The starting design is a 68-residue minibinder with two helices, set against a largely helical face of a DUF4806 domain-containing protein from Photinus pyralis. Its structures and all changes in binding described here are computed, not measured.

Target: MITIADLLLRLTRKQELLQLVVTDIKESLIKMETVLLRNHQVDVETGDAESISLKFNLPIDGVEKLKEFEAYFIENEKAFKKAVHEVSQLGGKHLYDFIYRAGRKLITNSFASKFSYLGKRQKESFKILKMNNLLIESAMHLHKQATVKDVEVEISKWLKRAAERAKNEKE

Starting design: SSLEEELDEVYNRAKYAVTILAIWIEKMEKKMADGGGEGDEEEKEQLALFKKLAAKAKELMAAIDEIQ

Backbone model:
Amino acid sequence: MITIADLLLRLTRKQELLQLVVTDIKESLIKMETVLLRNHQVDVETGDAESISLKFNLPIDGVEKLKEFEAYFIENEKAFKKAVHEVSQLGGKHLYDFIYRAGRKLITNSFASKFSYLGKRQKESFKILKMNNLLIESAMHLHKQATVKDVEVEISKWLKRAAERAKNEKE
Amino acid sequence: SSLEEELDEVYNRAKYAVTILAIWIEKMEKKMADGGGEGDEEEKEQLALFKKLAAKAKELMAAIDEIQ
């Protein structure tokens, strides 16, 4: 005879097994992405001197420019490392000041308002973008004592206020 | 919950993969068309692989949508 308590225990165990399977699928997807990105790398010489601001006509204001930005830096790791150094030169005494300067350079406030860090409440995920990796690596290059988590917190705060900043620009 | 957070992350990564694969597929198809529509067998196999991976990522997104 199956009791209600037995049914609840079975459901709990099935949920735990599903979480393990989902975690395994996630890790396999990340490995697959890594293999695909490694095999699609474009051979880019270090002589490309064009700044990212000119190359992409920063700040990015829409989905199509973002897609081009993302694909380029996924394909070109040497170009990405040069961009880290370029963005880190924007400076800032504090981590939040740097994120403000770098963020406004890379993406418009109006477009940034379409994102949240994790992609909740029907917003796009910023965390998974190459642009996010660029911000984190640039911030840590400039602020050697900052952790990845410190930078993530500041990026999340900056994203949450994007709609407010966009409204203030119209006045 | 931890399971819901894991499903959200898988969904977002699959969506991102579909976006990047679509860009690569379009570039490869244009390159092959500009070269007279002929690529070597390795390029054809890579294009087919990208298309299969994009389709599987879309199926995963749909499955997650049905769970939630």
């Amino acid at each position: 005879m199956i009791t209600i308590a037995d049914l609840l225990l079975r459901l709990t165990r099935k949920q735990e097994l599903l979480q393990l399977v989902v975690t395994d699928i996630k890790e396999s997807l990340i490995k697959m992405e890594t293999v695909l990105l490694r095999n699609h790398q474009v051979d880019v010489e270090t002589g490309d001197a064009e700044s990212i601001s000119l190359k992409f006509n920063l700040p990015i204001d829409g989905v199509e420019k973002l897609k081009e930005f993302e694909a380029y830096f996924i394909e070109n790791e040497k170009a990405f490392k040069k961009a880290v150094h370029e963005v880190s030169q924007l400076g800032g005494k504090h981590l939040y000041d740097f994120i403000y300067r770098a963020g406004r350079k890379l993406i418009t406030n109006s477009f940034a308002s379409k994102f949240s860090y994790l992609g909740k409440r029907q917003k796009e995920s910023f965390k998974i973008l190459k642009m996010n990796n660029l911000l984190i690596e640039s911030a840590m290059h400039l602020h050697k004592q900052a952790t990845v988590k410190d930078v993530e917190v500041e990026i999340s705060k900056w994203l949450k206020r994007a709609a407010e900043r966009a409204k203030n620009e119209k006045e | 919950s931890s399971l819901e957070e894991e499903l959200d992350e898988v969904y977002n990564r699959a969506k991102y993969a579909v976006t990047i694969l679509a860009i690569w597929i379009e570039k490869m198809e244009k390159k092959m068309a500009d070269g007279g529509g002929e690529g070597d067998e390795e390029e054809k196999e890579q294009l087919a692989l990208f298309k299969k991976l994009a389709a599987k990522a879309k199926e995963l997104m749909a499955a997650i949508d049905e769970i939630q």

The binder's first helix makes most of the contacts. Its Arg13 pairs with the target's Glu33, Tyr16 lies against the target's Ile74, Ile128 and Leu129, and Lys27 pairs with the target's Glu75. The second helix adds Phe50 and Leu53, both against the target's Leu36. Each variant is made from the reference, the best design so far, and compared with it.

The first change is W24F. The binder's Trp24 touches the target's Leu36, Leu37, His40 and Glu75, and hydrogen-bonds to Glu75. The modelled interface improves greatly, and the variant becomes the reference. Phe24 gives up the hydrogen bond and both leucines but reaches the target's Ala71 and Ile74, while the binder's Gln46 gains a hydrogen bond to the backbone of the target's Asn39. The smaller ring probably fits better between these target helices.

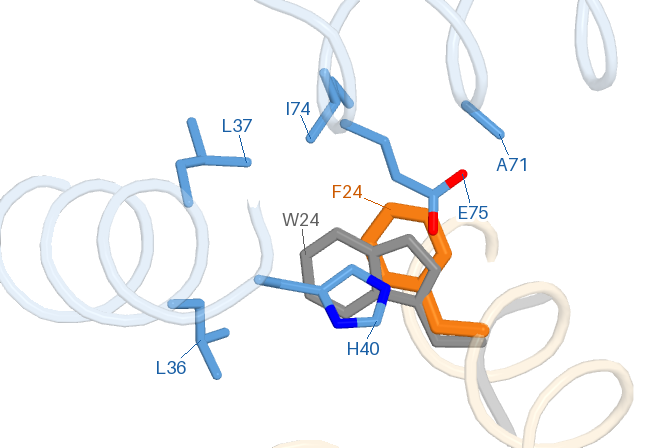
W24F beside the target's His40, Ala71, Ile74 and Glu75, with the old side chain in gray, the new one in orange and target residues in blue. Throughout, dashed lines are the polar contacts of just the one model drawn; the text goes by what most predictions agree on, which may be fewer bonds.

S1V and K27F come next. Ser1 has no steady partner, whereas Lys27 forms a salt bridge with the target's Glu75. This variant is predicted to bind far worse and cannot be placed reliably on the target. Loss of the charge pair is a plausible cause, though neither change is tested alone.

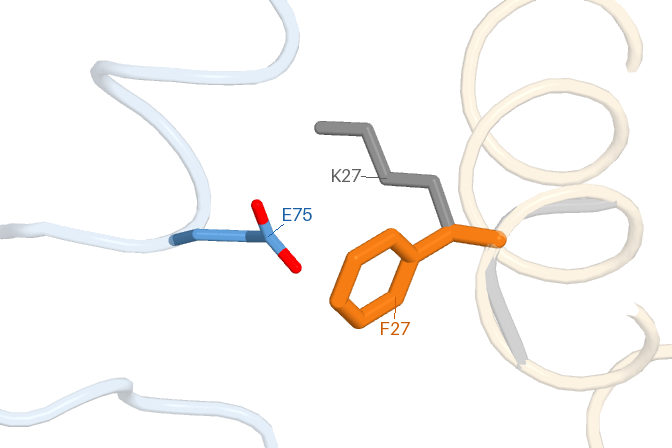
K27F near the target's Glu75, overlaid on the reference pose.

E6Q and N12W replace a glutamate paired with the target's Lys26 and an asparagine resting on its Ser125. The modelled interface deteriorates sharply, leaving the binder's position uncertain. Tryptophan may be too bulky beside the target loop, but a salt bridge is removed at the same time.

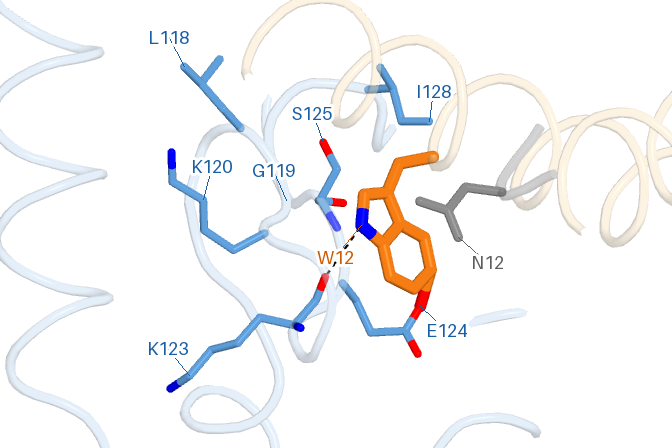
N12W beside the target loop that includes Lys120, Glu124 and Ser125.

Another variant combines N12Q, R13W and F24W. Asn12 touches the target's Ser125, Arg13 meets its Ile30, Ile128 and Glu33, and Phe24 contacts its His40, Ala71, Ile74 and Glu75. Predicted binding is much worse, with no dependable pose. Since the starting design accommodates Trp24, the return of that residue probably does not explain the whole loss.

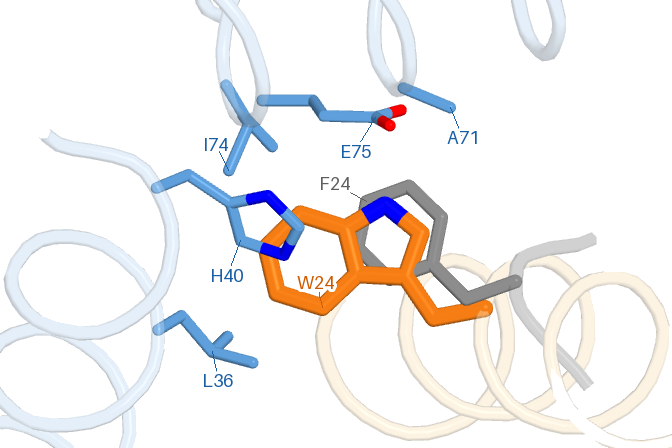
F24W among the target's Leu36, His40, Ala71, Ile74 and Glu75.

V10L and T19D alter residues that each lie against a target lysine, Lys26 and Lys67 respectively. The pair is predicted to bind better and is carried forward. Leu10 keeps its contact and extends to the target's Leu29, while Asp19 forms a salt bridge with Lys67. Longer nonpolar reach and a complementary charge could both contribute, apparently outweighing a lost salt bridge between the binder's Glu9 and the target's Lys26.

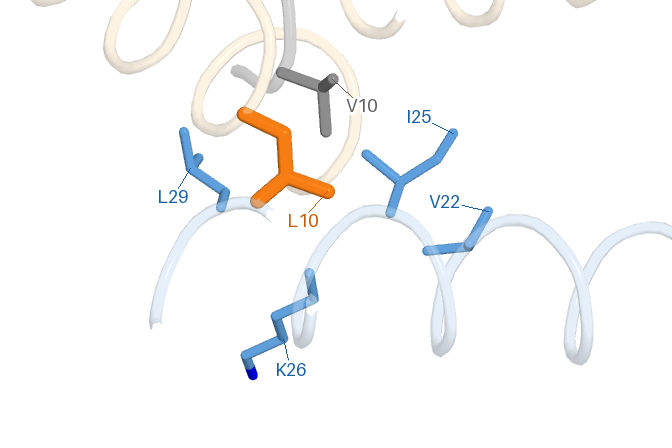
V10L with the target's Val22, Ile25, Lys26 and Leu29.

R13A, Y16K and I20V act on the middle of the first helix. Arg13 contacts the target's Leu29 and Glu33. Tyr16 hydrogen-bonds to the target's Glu70 and touches its Ile74, Ile128 and Leu129, and Ile20 meets its Glu70, Ala71 and Ile74. The modelled interface deteriorates severely, and no convincing arrangement emerges. Together the changes remove a salt bridge and much nonpolar surface, probably more than this region can spare.

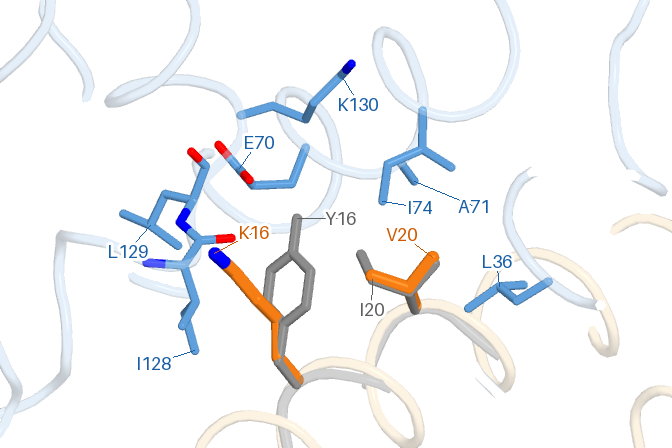
Y16K and I20V near the target's Glu70, Ile74, Ile128 and Leu129, overlaid on the reference pose.

F24L is tried alone, at a ring now touching the target's Leu36, His40, Ala71, Ile74 and Glu75. The variant is predicted to bind worse. Leu24 retains only His40 and Glu75 of these. With leucine apparently too small and tryptophan less well matched, phenylalanine seems to suit the shape of the site.

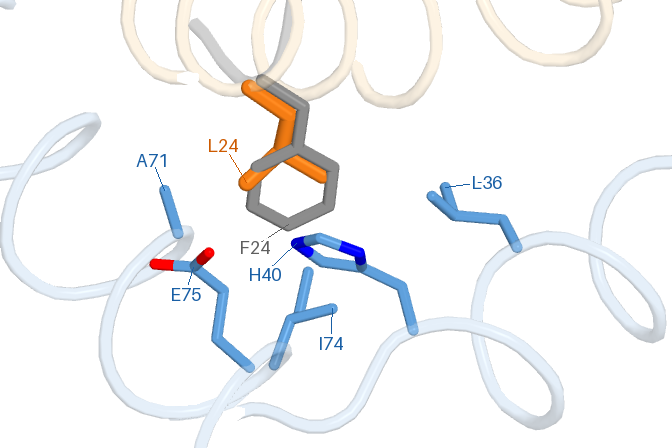
F24L among the target's Leu36, His40, Ala71, Ile74 and Glu75.

D19N and A57T change the aspartate paired with the target's Lys67 and an alanine against its Met32. Here the modelled interface deteriorates. Asn19 still touches the lysine but cannot form a salt bridge, and Thr57 only grazes the methionine. Either the missing charge or the larger, more polar residue at 57 could be responsible.

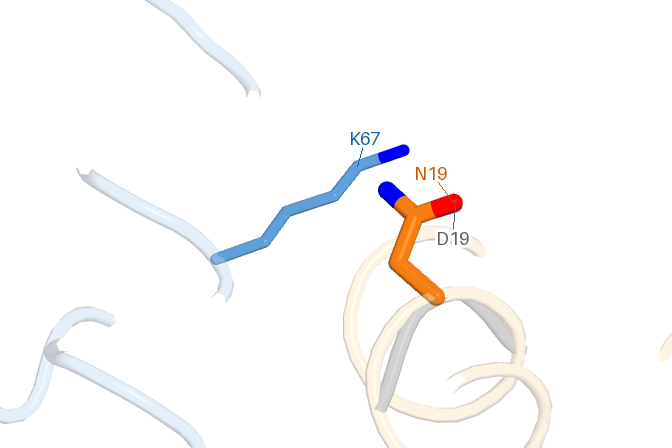
D19N beside the target's Lys67.

A57L puts a leucine in place of that same alanine, which rests on the target's Met32. Binding is predicted to be worse. Leu57 meets the target's Leu29 instead, and the binder's Leu3, Glu6 and Leu7 all lose the target's Val22. The added bulk may shift the binder enough to loosen the start of its first helix.

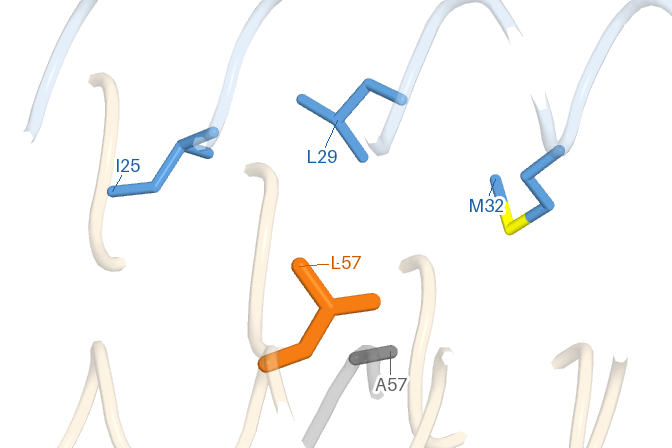
A57L with the target's Ile25, Leu29 and Met32.

L21A, F50Y and L53E are made together. Leu21 touches the target's Leu36, Phe50 its Leu36 and His40, and Leu53 its Met32 and Val35. The modelled interface improves, making this the new reference. Tyr50 adds a hydrogen bond to the target's His40 and contact with its Val35, while Ala21 and Glu53 both touch its Leu36. The binder's Tyr16 and Ile20 also reach the target's Leu37, although the Gln46 hydrogen bond is lost. The new hydroxyl and closer seating are possible explanations, but no single change can be credited.

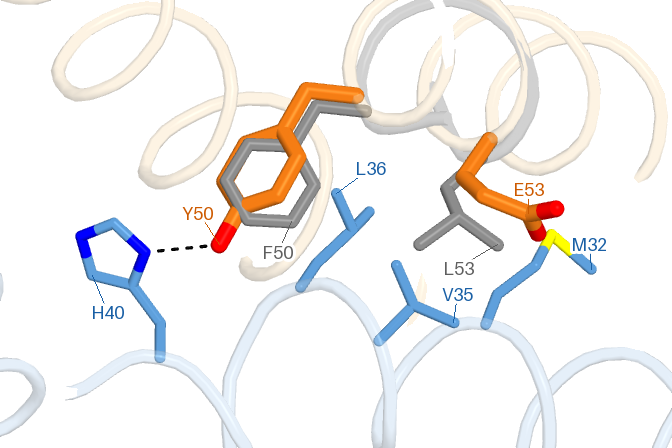
F50Y and L53E along the target's Met32, Val35, Leu36 and His40.

The next variant carries N12Q, K56L and K58E. Asn12 lies on the target's Ser125 and Lys56 on its Met32, while Lys58 has no regular partner. It is predicted to bind much worse. Gln12 keeps the serine contact, but neither Leu56 nor Glu58 holds steadily to the target, and the binder's Leu3 and Leu10 lose nonpolar contacts. Other contacts are gained, so the size of the drop is not readily explained.

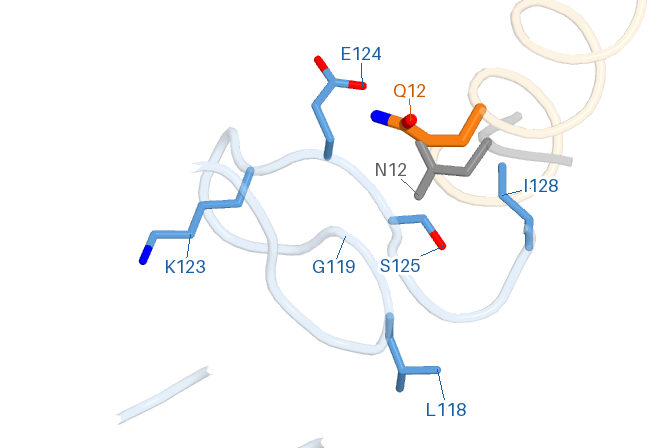
N12Q near the target's Glu124, Ser125 and Ile128.

E6Q returns, this time with A63I. Glu6 forms a salt bridge with the target's Lys26, and Ala63 makes no lasting contact. This combination is predicted to bind better and becomes the reference. Gln6 trades the salt bridge for a hydrogen bond to the target's Gln19 and contact with its Val22, while Ile63 just brushes its Ile25. A neutral amide may suit this partly nonpolar spot. The result also points toward N12W as the cause of the earlier loss with E6Q, though the background differs.

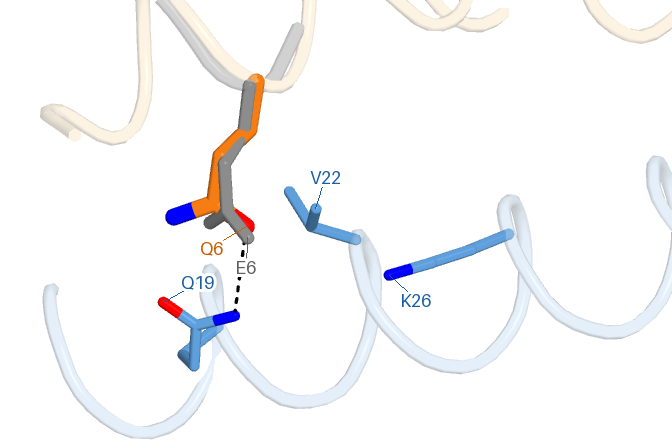
E6Q with the target's Gln19, Val22 and Lys26.

N12L and Y16W replace the asparagine on the target's Ser125 and the tyrosine that hydrogen-bonds to its Glu70 and touches its Leu37, Ile74, Ile128 and Leu129. The modelled interface deteriorates markedly. Leu12 adds contacts with the target's Gly119 and Lys120. Trp16 reaches the target's Leu66 and Lys67 but loses Leu37, Ile74 and the hydrogen bond. The larger ring may fit poorly, or leucine may be ill-suited to the polar loop.

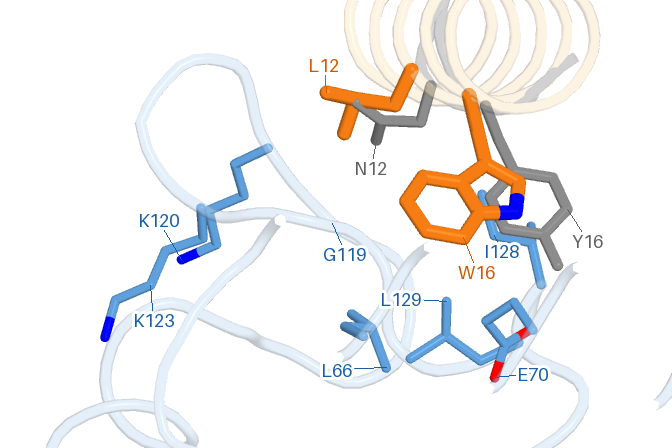
Y16W and N12L near the target's Leu66, Glu70, Lys120, Ile128 and Leu129.

In R13M with I23L, the outgoing arginine touches the target's Leu29 and pairs with its Glu33, and the isoleucine lies on its Lys67 and Ala71. Predicted binding is far worse, and the complex has no well-defined arrangement. Methionine offers a long, flexible chain but no charge, a likely liability, although Leu23 may also play a part.

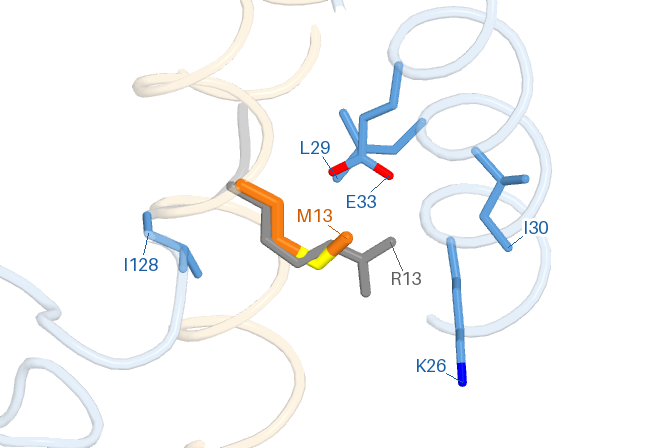
R13M near the target's Leu29, Ile30 and Glu33, overlaid on the reference pose.

R13L changes only that arginine, with its contacts to the target's Leu29 and Glu33. The modelled interface deteriorates drastically, again without a trustworthy pose. Replacing Arg13 is therefore enough on its own to cause such a loss. Tryptophan, alanine, methionine and leucine all lack its positive charge, which suggests that the salt bridge anchors the binder.

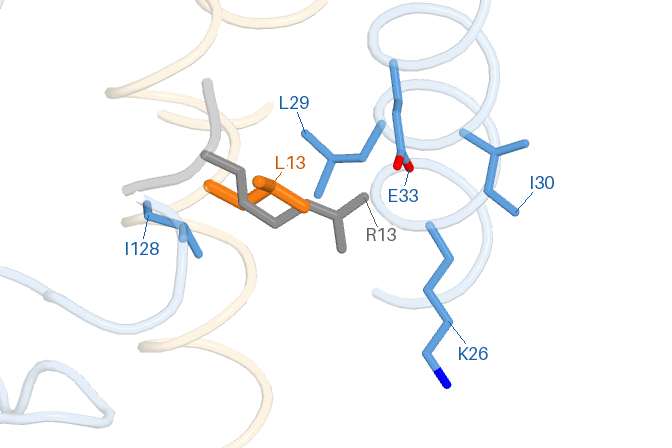
R13L near the target's Leu29, Ile30 and Glu33.

A14V and E53K change an alanine that skims the target's Leu29 and a glutamate lying on its Val35 and Leu36. The variant is predicted to bind far worse. Val14 makes fuller contact with Leu29, but Lys53 keeps only Val35, and the binder's Ala21 and Leu49 lose the target's Leu36 and Val35 respectively. Crowding at 14 or charge reversal at 53 may disturb the fit along this target helix.

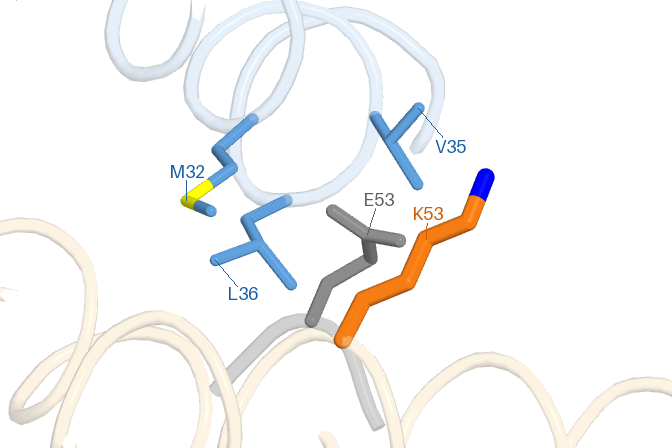
E53K beside the target's Met32, Val35 and Leu36.

The best design overall carries E6Q, V10L, T19D, L21A, W24F, F50Y, L53E and A63I. It has a confidently modelled interface and is predicted to bind far better than the starting design.

Final design: SSLEEQLDELYNRAKYAVDIAAIFIEKMEKKMADGGGEGDEEEKEQLALYKKEAAKAKELMAIIDEIQ

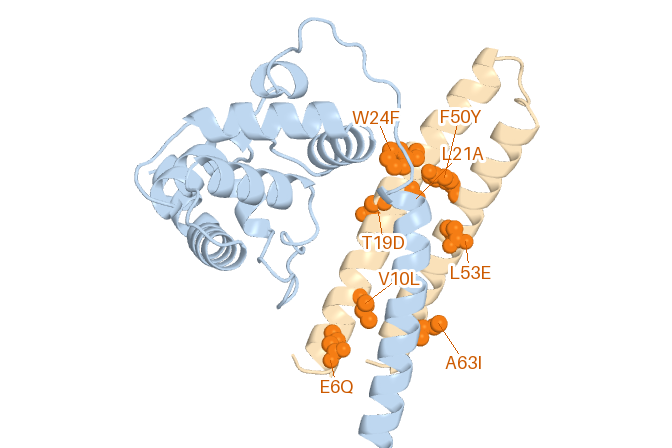
The whole final complex, with the target in pale blue, the binder in pale orange and side chains that differ from the start as orange spheres.

Against this target, the predictions most clearly favor two binder residues: arginine at 13, opposite the target's Glu33, and phenylalanine at 24, against its His40, Ala71, Ile74 and Glu75. Between them, Tyr16 and Ile20 cover the nonpolar patch around the target's Leu37 and Ile74, with the tyrosine hydrogen-bonding to its Glu70. Support for these two comes from combined changes, as it does for Gln6 near the target's Gln19, Leu10 on its Leu29, Lys27 opposite its Glu75, and Tyr50 and Glu53 along its Val35 and Leu36. The same holds for Asp19, which touches the target's Lys67 in the final model without retaining the salt bridge.

The predictions disfavor an uncharged residue at binder position 13, leucine or tryptophan at 24, and added bulk at 57. Every variant that enlarges Asn12 also fares much worse, though always alongside other changes. Overall they favor side chains sized to the target's nonpolar patches, with polar groups placed where a partner is within reach.